# Substitutions in an antibody Fv modelled against LYR motif-containing protein At3g19508

The target was At3g19508, a LYR motif-containing protein from seed plants. Its modelled binding site was a mostly helical surface of aromatic and charged side chains.

Target sequence: MKKVLRVYGGVMRLVRLLPADSRPYYAKYARENFVNYREVDQSETSLDELFQRAYNHSLWVLKKYSIDESAATKLKEICFE

Starting antibody Fv: VH: QVQLQESGPGLVKPSETLSLTCTVSGFPVGKHLWHWVRQAPGKGLEWLGVIYSSGSTEYNTPFTSRLTISVDTSKNQFSLKLSSVTAADTAVYYCARLVADDNEHWGQGTLVTVSS VL: EIVLTQSPDFQSVTPKEKVTITCRASQSIKAGLHWYQQKPDQSPKLLIKHASTLLSGIPSRFSGSGSGTDFTLTINSLEAEDAATYYCQQDLGPTLTFGQGTKLEIK

The predicted pose of the binder on its target:
Amino acid sequence: MKKVLRVYGGVMRLVRLLPADSRPYYAKYARENFVNYREVDQSETSLDELFQRAYNHSLWVLKKYSIDESAATKLKEICFE
Amino acid sequence: QVQLQESGPGLVKPSETLSLTCTVSGFPVGKHLWHWVRQAPGKGLEWLGVIYSSGSTEYNTPFTSRLTISVDTSKNQFSLKLSSVTAADTAVYYCARLVADDNEHWGQGTLVTVSS
Amino acid sequence: EIVLTQSPDFQSVTPKEKVTITCRASQSIKAGLHWYQQKPDQSPKLLIKHASTLLSGIPSRFSGSGSGTDFTLTINSLEAEDAATYYCQQDLGPTLTFGQGTKLEIK
């Protein structure tokens, strides 16, 4: 649960860097993923896989909008501990 | 105003390397991602790959062994090289900035024919 | 790989009628789907982003809907200038794919 909140917060900080007209879409995307993460049994390894997907998708989105990938460094650390 | 223009040979022999350049006007090439897309005559659009502002690339799976995308910031250009071409590589090739917003841009496209 | 399958492949349509084109993804792409229009000998033109958001300058007769795997492009009152091939495209990442296209012609 603690790691899920840190991942969600990390993703939402990156959403703020996006163009204003794209932020609502990616904020909704992040919120939907957060709800799903909270429903996954945290004792299973599948949650680590979902966090790695969250980082990879976030990196893809930053690259799409030409935002420096270094913005995702903290999120990478959280998602891959 | 951003403009993209493809250039390169219109005819390439089988087994050789297809080489195209996209000249970017109105924006620094090093600050954005750039795509190549192609369309065989009478067929649909096929994404080839992308180069990111970091210099990293992603290629569509069938092309990973043959495709190279690169950037030349001094000329404000990015390029495509496709090795070992066959007739199946005959297509109109587009350079594009695919960002899914009002700043999306496409070149006019250039036909490359692979023939002996 | 995420495959996008459009339906129909071809449609002949009377002006002022409603046109519906569908796109089905092989797995959920949420709303990461975009619609393009391509007229003969022209580059593709982005019409709709994120399933339902119209780009600036696109006529309001165009609309998009859907999420997950099933998406629809609608032209509510077809005009002669809308004769073109339409493509869906996903960019969920890291790769992009296009649907095979739907050609619209005027009767």
């Amino acid at each position: 649960m603690k790691k899920v909140l840190r991942v969600y917060g990390g993703v939402m900080r990156l959403v703020r860097l996006l163009p204003a007209d794209s932020r609502p879409y990616y904020a909704k995307y992040a919120r939907e993923n957060f709800v799903n993460y909270r429903e996954v049994d945290q004792s299973e390894t599948s949650l680590d896989e979902l966090f790695q997907r969250a980082y990879n998708h976030s990196l893809w989105v930053l690259k799409k909008y030409s935002i420096d990938e270094s913005a995702a460094t903290k999120l990478k650390e959280i998602c891959f501990e | 105003q951003v403009q993209l223009q493809e250039s390169g040979p219109g005819l390439v022999k089988p087994s050789e390397t297809l080489s195209l350049t996209c000249t970017v006007s109105g924006f620094p090439v090093g600050k954005h991602l750039w795509h190549w897309v192609r369309q065989a005559p009478g067929k649909g659009l096929e994404w080839l790959g992308v180069i990111y502002s970091s210099g990293s690339t992603e290629y569509n799976t069938p092309f990973t062994s043959r495709l190279t995308i690169s950037v030349d910031t001094s000329k404000n250009q990015f390029s495509l090289k496709l090795s070992s071409v066959t007739a199946a590589d005959t297509a109109v090739y587009y350079c594009a900035r695919l960002v899914a917003d009002d700043n999306e841009h496409w070149g006019q496209g250039t036909l490359v024919t692979v023939s002996s | 790989e995420i495959v996008l399958t459009q339906s129909p492949d071809f449609q002949s349509v009377t002006p002022k009628e409603k046109v519906t084109i569908t796109c089905r993804a092989s797995q959920s792409i949420k709303a990461g789907l975009h619609w393009y229009q391509q007229k003969p000998d022209q580059s593709p033109k982005l019409l709709i982003k994120h399933a339902s958001t119209l780009l600036s300058g696109i006529p309001s007769r165009f609309s998009g809907s859907g999420s997950g795997t099933d998406f629809t492009l609608t032209i509510n009152s077809l005009e002669a200038e809308d004769a073109a091939t339409y493509y869906c495209q996903q960019d969920l990442g890291p790769t992009l794919t296009f649907g095979q296209g739907t050609k619209l012609e005027i009767k």

The site comprised target Y25, K28, Y29, E32, H57, W60, K63, K64 and E69 in helices, with S66 in a loop. Antibody residues are labelled heavy or light and numbered sequentially along each chain. All structures and effects on binding were computed, with each outcome reflecting an assessment of a predicted interface rather than a measurement.

## Trial 1: light K30→W

Light K30→W, in CDR-L1, was predicted to improve binding. The starting design could not be placed reliably on the target, whereas the new tryptophan lay against target Y25, K28, Y29 and E32 and formed a hydrogen bond with E32. An indole probably suited this patch because it offers both a broad face for the tyrosines and a hydrogen bond donor. This variant became the best design so far.

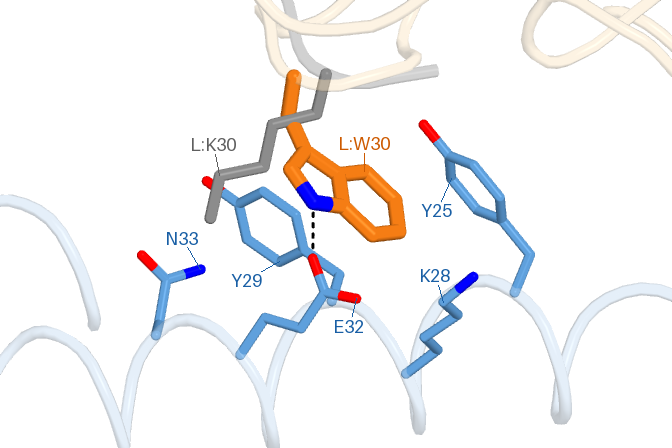
Light K30→W beside target Y25, K28, Y29, E32 and N33, with the old side chain gray, the new one orange and target residues blue. These views use one predicted model apiece and draw its polar contacts as dashes; the text counts only contacts that most of the models share.

## Trial 2: light H50→I

Light H50→I, in CDR-L2, was predicted to impair binding severely. The histidine had rested against target Y25, and with isoleucine no dependable binding arrangement emerged. A branched aliphatic side chain may have been a poor replacement for a flat, polar ring beside the tyrosine. Histidine was retained.

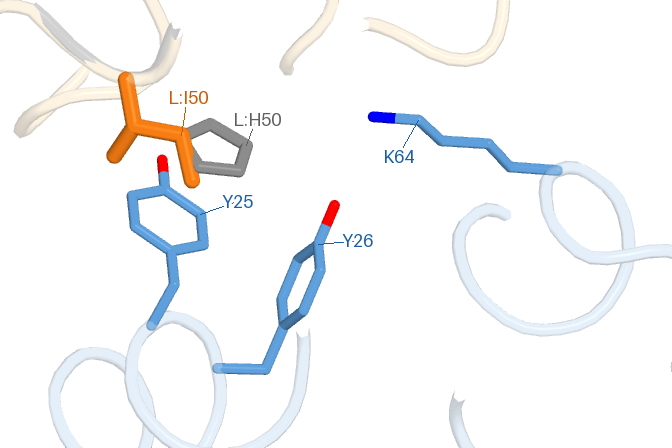
Light H50→I, overlaid on the earlier design's pose, with target Y25, Y26 and K64.

## Trial 3: heavy S54→L

Heavy S54→L, in CDR-H2, came out behind the best design so far in the prediction. Serine had only grazed target E69, while leucine made fuller contact, and heavy Y52 also met target W60. However, light K49 lost its salt bridge to target D21, and light D91 its contact with target W60. Those losses, or a nonpolar group beside a carboxylate, may have outweighed the added packing. Leucine was not kept.

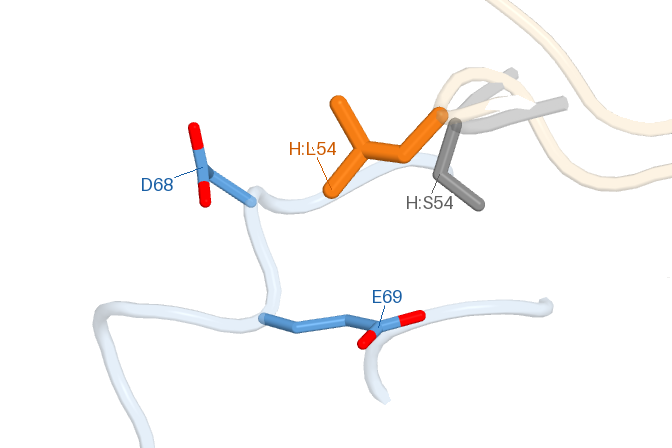
Heavy S54→L near target D68 and E69.

## Trial 4: light W30→G

The light W30→G substitution was predicted to weaken binding. It removed the ring that had covered target Y25, K28, Y29 and E32, along with the hydrogen bond to E32, and the antibody's placement became uncertain. Since both lysine and glycine fared worse than tryptophan, the earlier gain probably came from the indole itself and not simply from removing a positive charge. Tryptophan stayed.

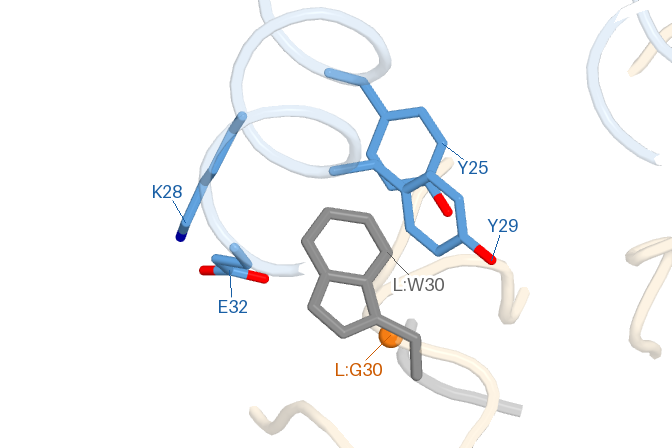
Light W30→G with target Y25, K28, Y29 and E32.

## Trial 5: light D91→N

In CDR-L3, light D91→N was predicted to be highly damaging. Aspartate had formed a salt bridge with target K64 and leaned against target W60, but the asparagine variant gave no reliable complex. Because asparagine is nearly the same size and neutral, the result pointed to the negative charge as the important feature. The substitution was dropped.

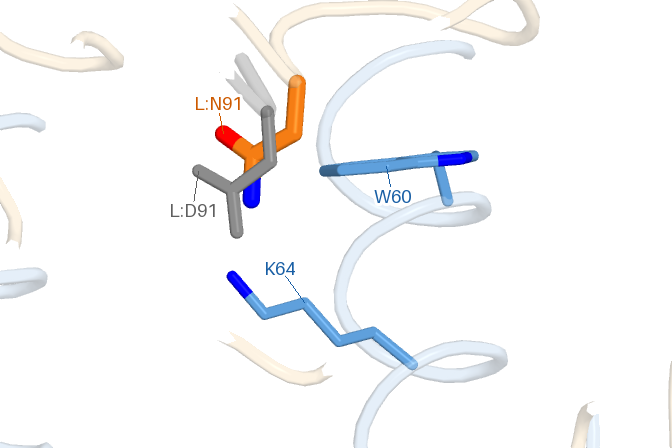
Light D91→N beside target W60 and K64.

## Trial 6: heavy S56→I

Heavy S56→I was predicted to impair binding. This CDR-H2 serine had sat at the fringe of target K63 and E69, and with isoleucine the antibody could not be positioned with confidence. Such faint contacts explained little, although a bulky hydrophobic group may have been ill suited to the charged surroundings. Serine remained.

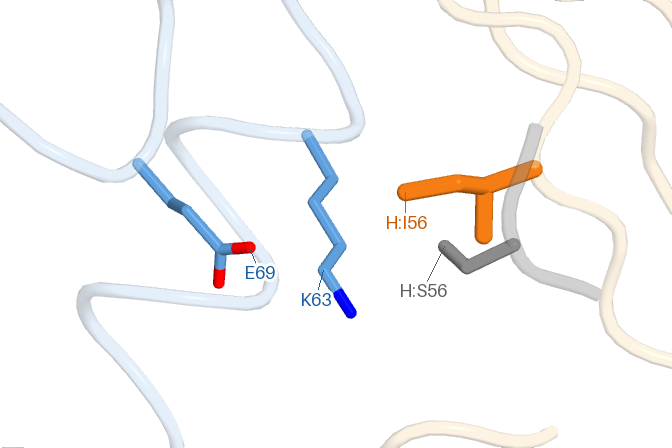
Heavy S56→I near target K63 and E69.

## Trial 7: light D91→M

With light D91→M, the design came out far behind in the prediction. The aspartate's contacts with target W60 and K64 gave way to an uncertain binding arrangement. Methionine can pack against aromatic rings but cannot form a salt bridge, so this outcome again suggested a need for charge pairing. The variant was set aside.

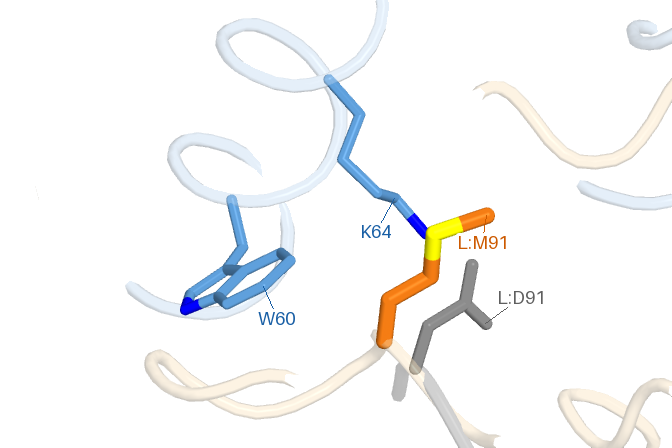
Light D91→M with target W60 and K64.

## Trial 8: light G93→T

Light G93→T, in CDR-L3, was predicted to strengthen binding greatly. Threonine, like glycine, only brushed target W60, and the contact changes lay elsewhere. Light P94 settled against W60, while contacts were lost between light D91 and target W60 and between light L92 and target H57, as was the salt bridge from light K49 to target D21.

Replacing a flexible glycine may have favored a loop shape that presented the proline to the tryptophan, although the contacts alone did not explain the size of the gain. The variant, now carrying light W30 and T93, became the best design so far.

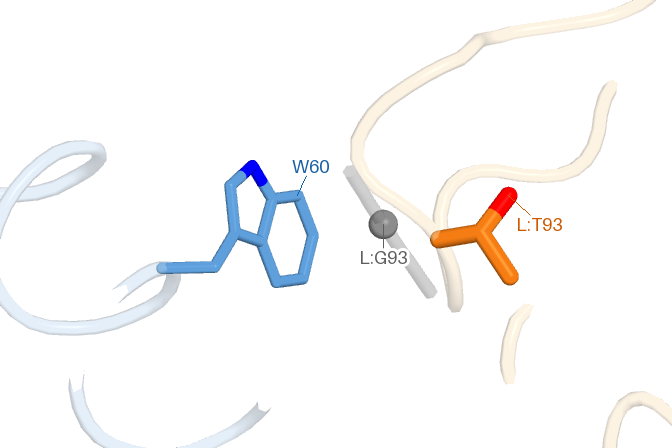
Light G93→T beside target W60.

## Trial 9: light L92→Q

Light L92→Q, also in CDR-L3, was predicted to weaken binding. Leucine had lain against target Y29, whereas glutamine made a hydrogen bond to target H57 and a backbone hydrogen bond with W60. The salt bridge between light K49 and target D21 returned, but heavy K31 lost its backbone hydrogen bond with target S66. New polar bonds must repay the cost of shedding water, and these apparently did not make up for the lost contacts. Leucine was kept.

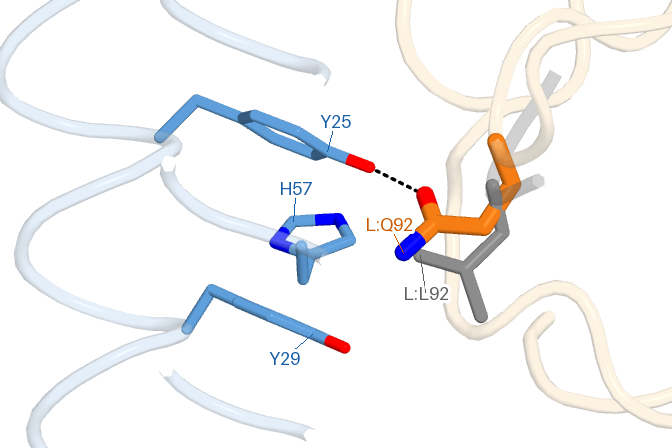
Light L92→Q among target Y25, Y29 and H57.

## Trial 10: heavy S54→R

Heavy S54→R was predicted to be tolerated, leaving binding about unchanged. In place of serine's glancing contact with target E69, arginine lay alongside target D68 and formed a salt bridge with it. Arginine seemed to suit this acidic area better than leucine had, but the cost of ordering and desolvating its long side chain may have cancelled the benefit. It was not carried forward.

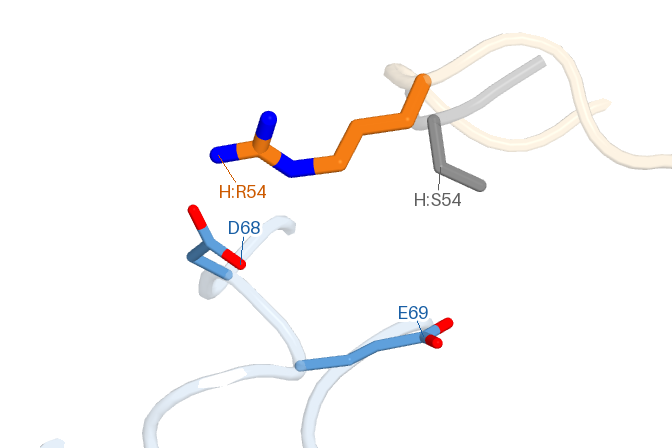
Heavy S54→R with target D68 and E69.

## Trial 11: light P94→F

The light P94→F variant came out behind in the prediction. The CDR-L3 proline had rested on target W60, while phenylalanine reached target L59 and K63 as well. The wider contact did not account for the decline. Proline's constraint on the backbone may have mattered more than extra surface, and the design retained it.

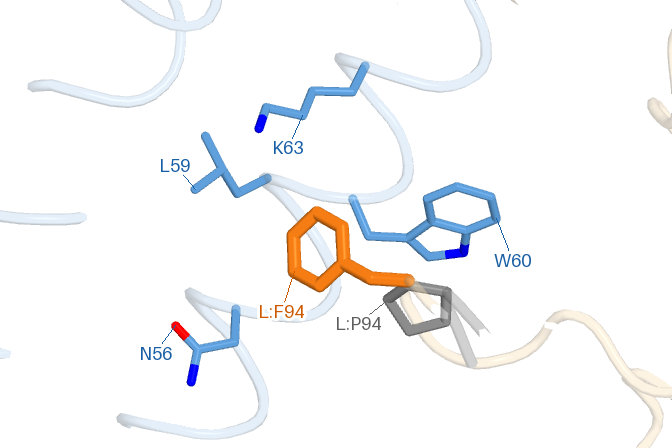
Light P94→F near target N56, L59, W60 and K63.

## Trial 12: light D91→S

Light D91→S was predicted to be damaging. The salt bridge to target K64 disappeared, and the short, neutral serine only skimmed target W60 and K64. The penalty was milder than with asparagine or methionine, perhaps because serine was easier to accommodate, though those substitutions had been made before light T93 was present. Aspartate stayed in place.

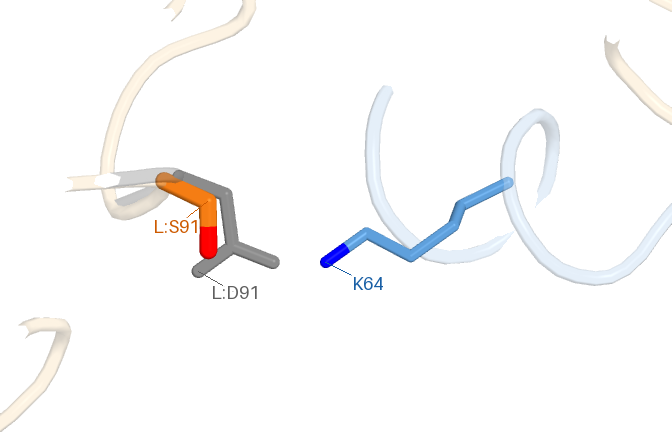
Light D91→S beside target K64.

## Trial 13: light H50→I

Repeated in the design carrying light T93, light H50→I was again predicted to weaken binding sharply. Histidine had still been in contact with target Y25, and its replacement once more left the complex poorly defined. The change in CDR-L3 apparently had not eased the dependence on this CDR-L2 ring, which was kept.

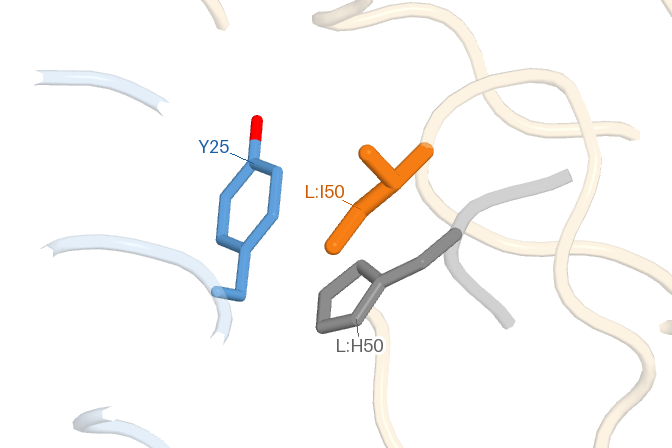
Light H50→I next to target Y25.

## Trial 14: light G32→A

Light G32→A, in CDR-L1, was predicted to be advantageous. Both residues made a backbone hydrogen bond with target Y25, so the contacts offered no direct explanation. Alanine may have restricted the loop's flexibility near light W30 while remaining small enough to preserve that bond. This variant became the best design so far.

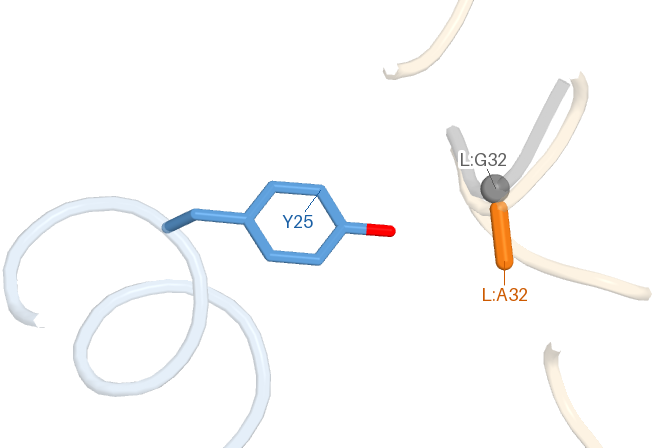
Light G32→A with target Y25.

## Trial 15: heavy L33→Y

In CDR-H1, heavy L33→Y was predicted to impair binding. Tyrosine maintained leucine's contact with target K64, and heavy Y52 gained a hydrogen bond to target W60. However, light D91 lost its salt bridge to target K64, and heavy K31 its backbone hydrogen bond with target S66. The larger ring may have disturbed the arrangement around the lysine. Leucine was retained.

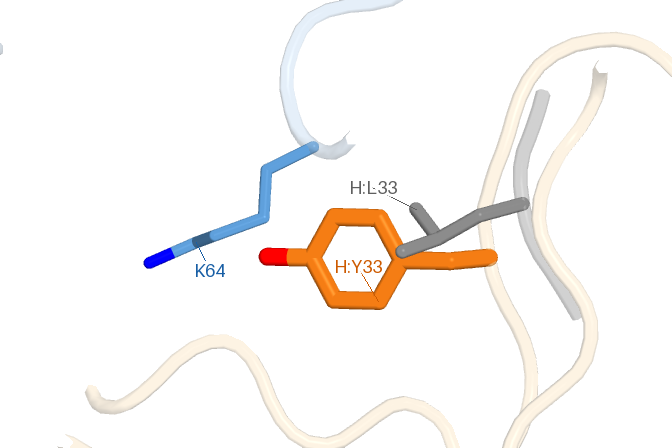
Heavy L33→Y beside target K64.

## Trial 16: light D91→Y

Light D91→Y came out far behind the best design so far in the prediction. The carboxylate that had paired with target K64 was removed, and no convincing placement of the antibody remained. Loss of charge was the likely common cause across the substitutions at this position, with tyrosine's bulk possibly adding to it. The variant was discarded.

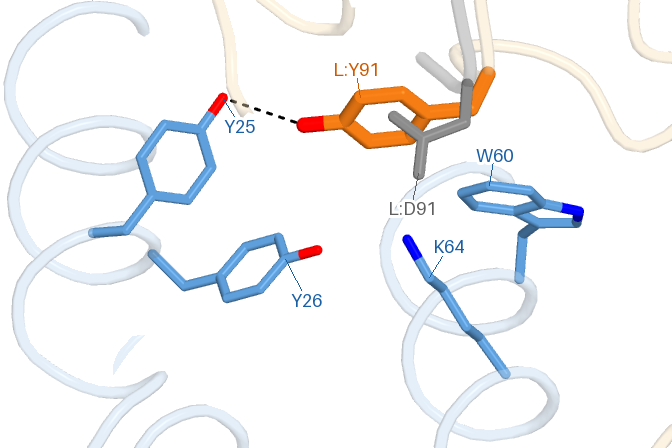
Light D91→Y among target Y25, Y26, W60 and K64.

## Light K30→W + G32→A + G93→T

The best design overall, from trial 14, combined light K30→W + G32→A + G93→T with an unchanged heavy chain. It came out far ahead of the start in the prediction, and its interface was modelled with moderate confidence.

Final sequence: VH: QVQLQESGPGLVKPSETLSLTCTVSGFPVGKHLWHWVRQAPGKGLEWLGVIYSSGSTEYNTPFTSRLTISVDTSKNQFSLKLSSVTAADTAVYYCARLVADDNEHWGQGTLVTVSS VL: EIVLTQSPDFQSVTPKEKVTITCRASQSIWAALHWYQQKPDQSPKLLIKHASTLLSGIPSRFSGSGSGTDFTLTINSLEAEDAATYYCQQDLTPTLTFGQGTKLEIK

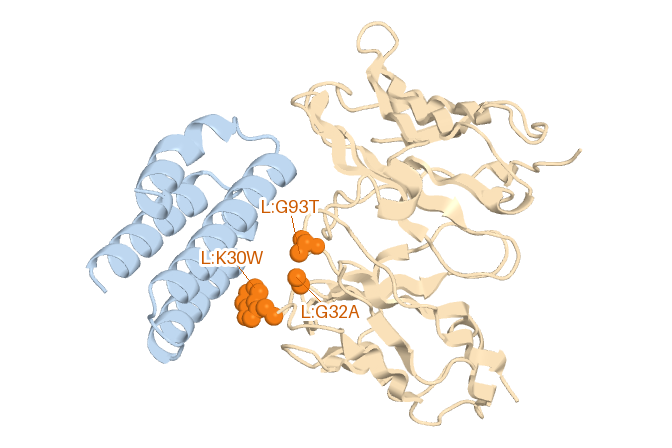
The final complex, with the target pale blue, the antibody pale orange and the side chains that differed from the start as orange spheres.

## What the predictions favored

Around target Y25 and Y29, the predictions favored rings and nonpolar packing: tryptophan at light 30, which also bonded to target E32, histidine at light 50 and leucine at light 92. At target K64 they favored a negatively charged partner, aspartate at light 91, with leucine rather than tyrosine alongside at heavy 33. Heavy Y52 against target K63 and the backbone hydrogen bond between heavy K31 and target S66 completed the interface, though neither heavy residue was varied.

Loop shape also appeared to matter. Alanine at light 32 and threonine at light 93 were preferred to glycine without adding contacts of their own, and proline at light 94 was preferred to phenylalanine against target W60.

The changes to avoid, according to these predictions, were neutralizing light 91, removing the ring at light 30 or 50, making light 92 polar, and placing aliphatic side chains at heavy 54 or 56 beside the target's charged residues. Extra contacts alone were not enough to improve predicted binding.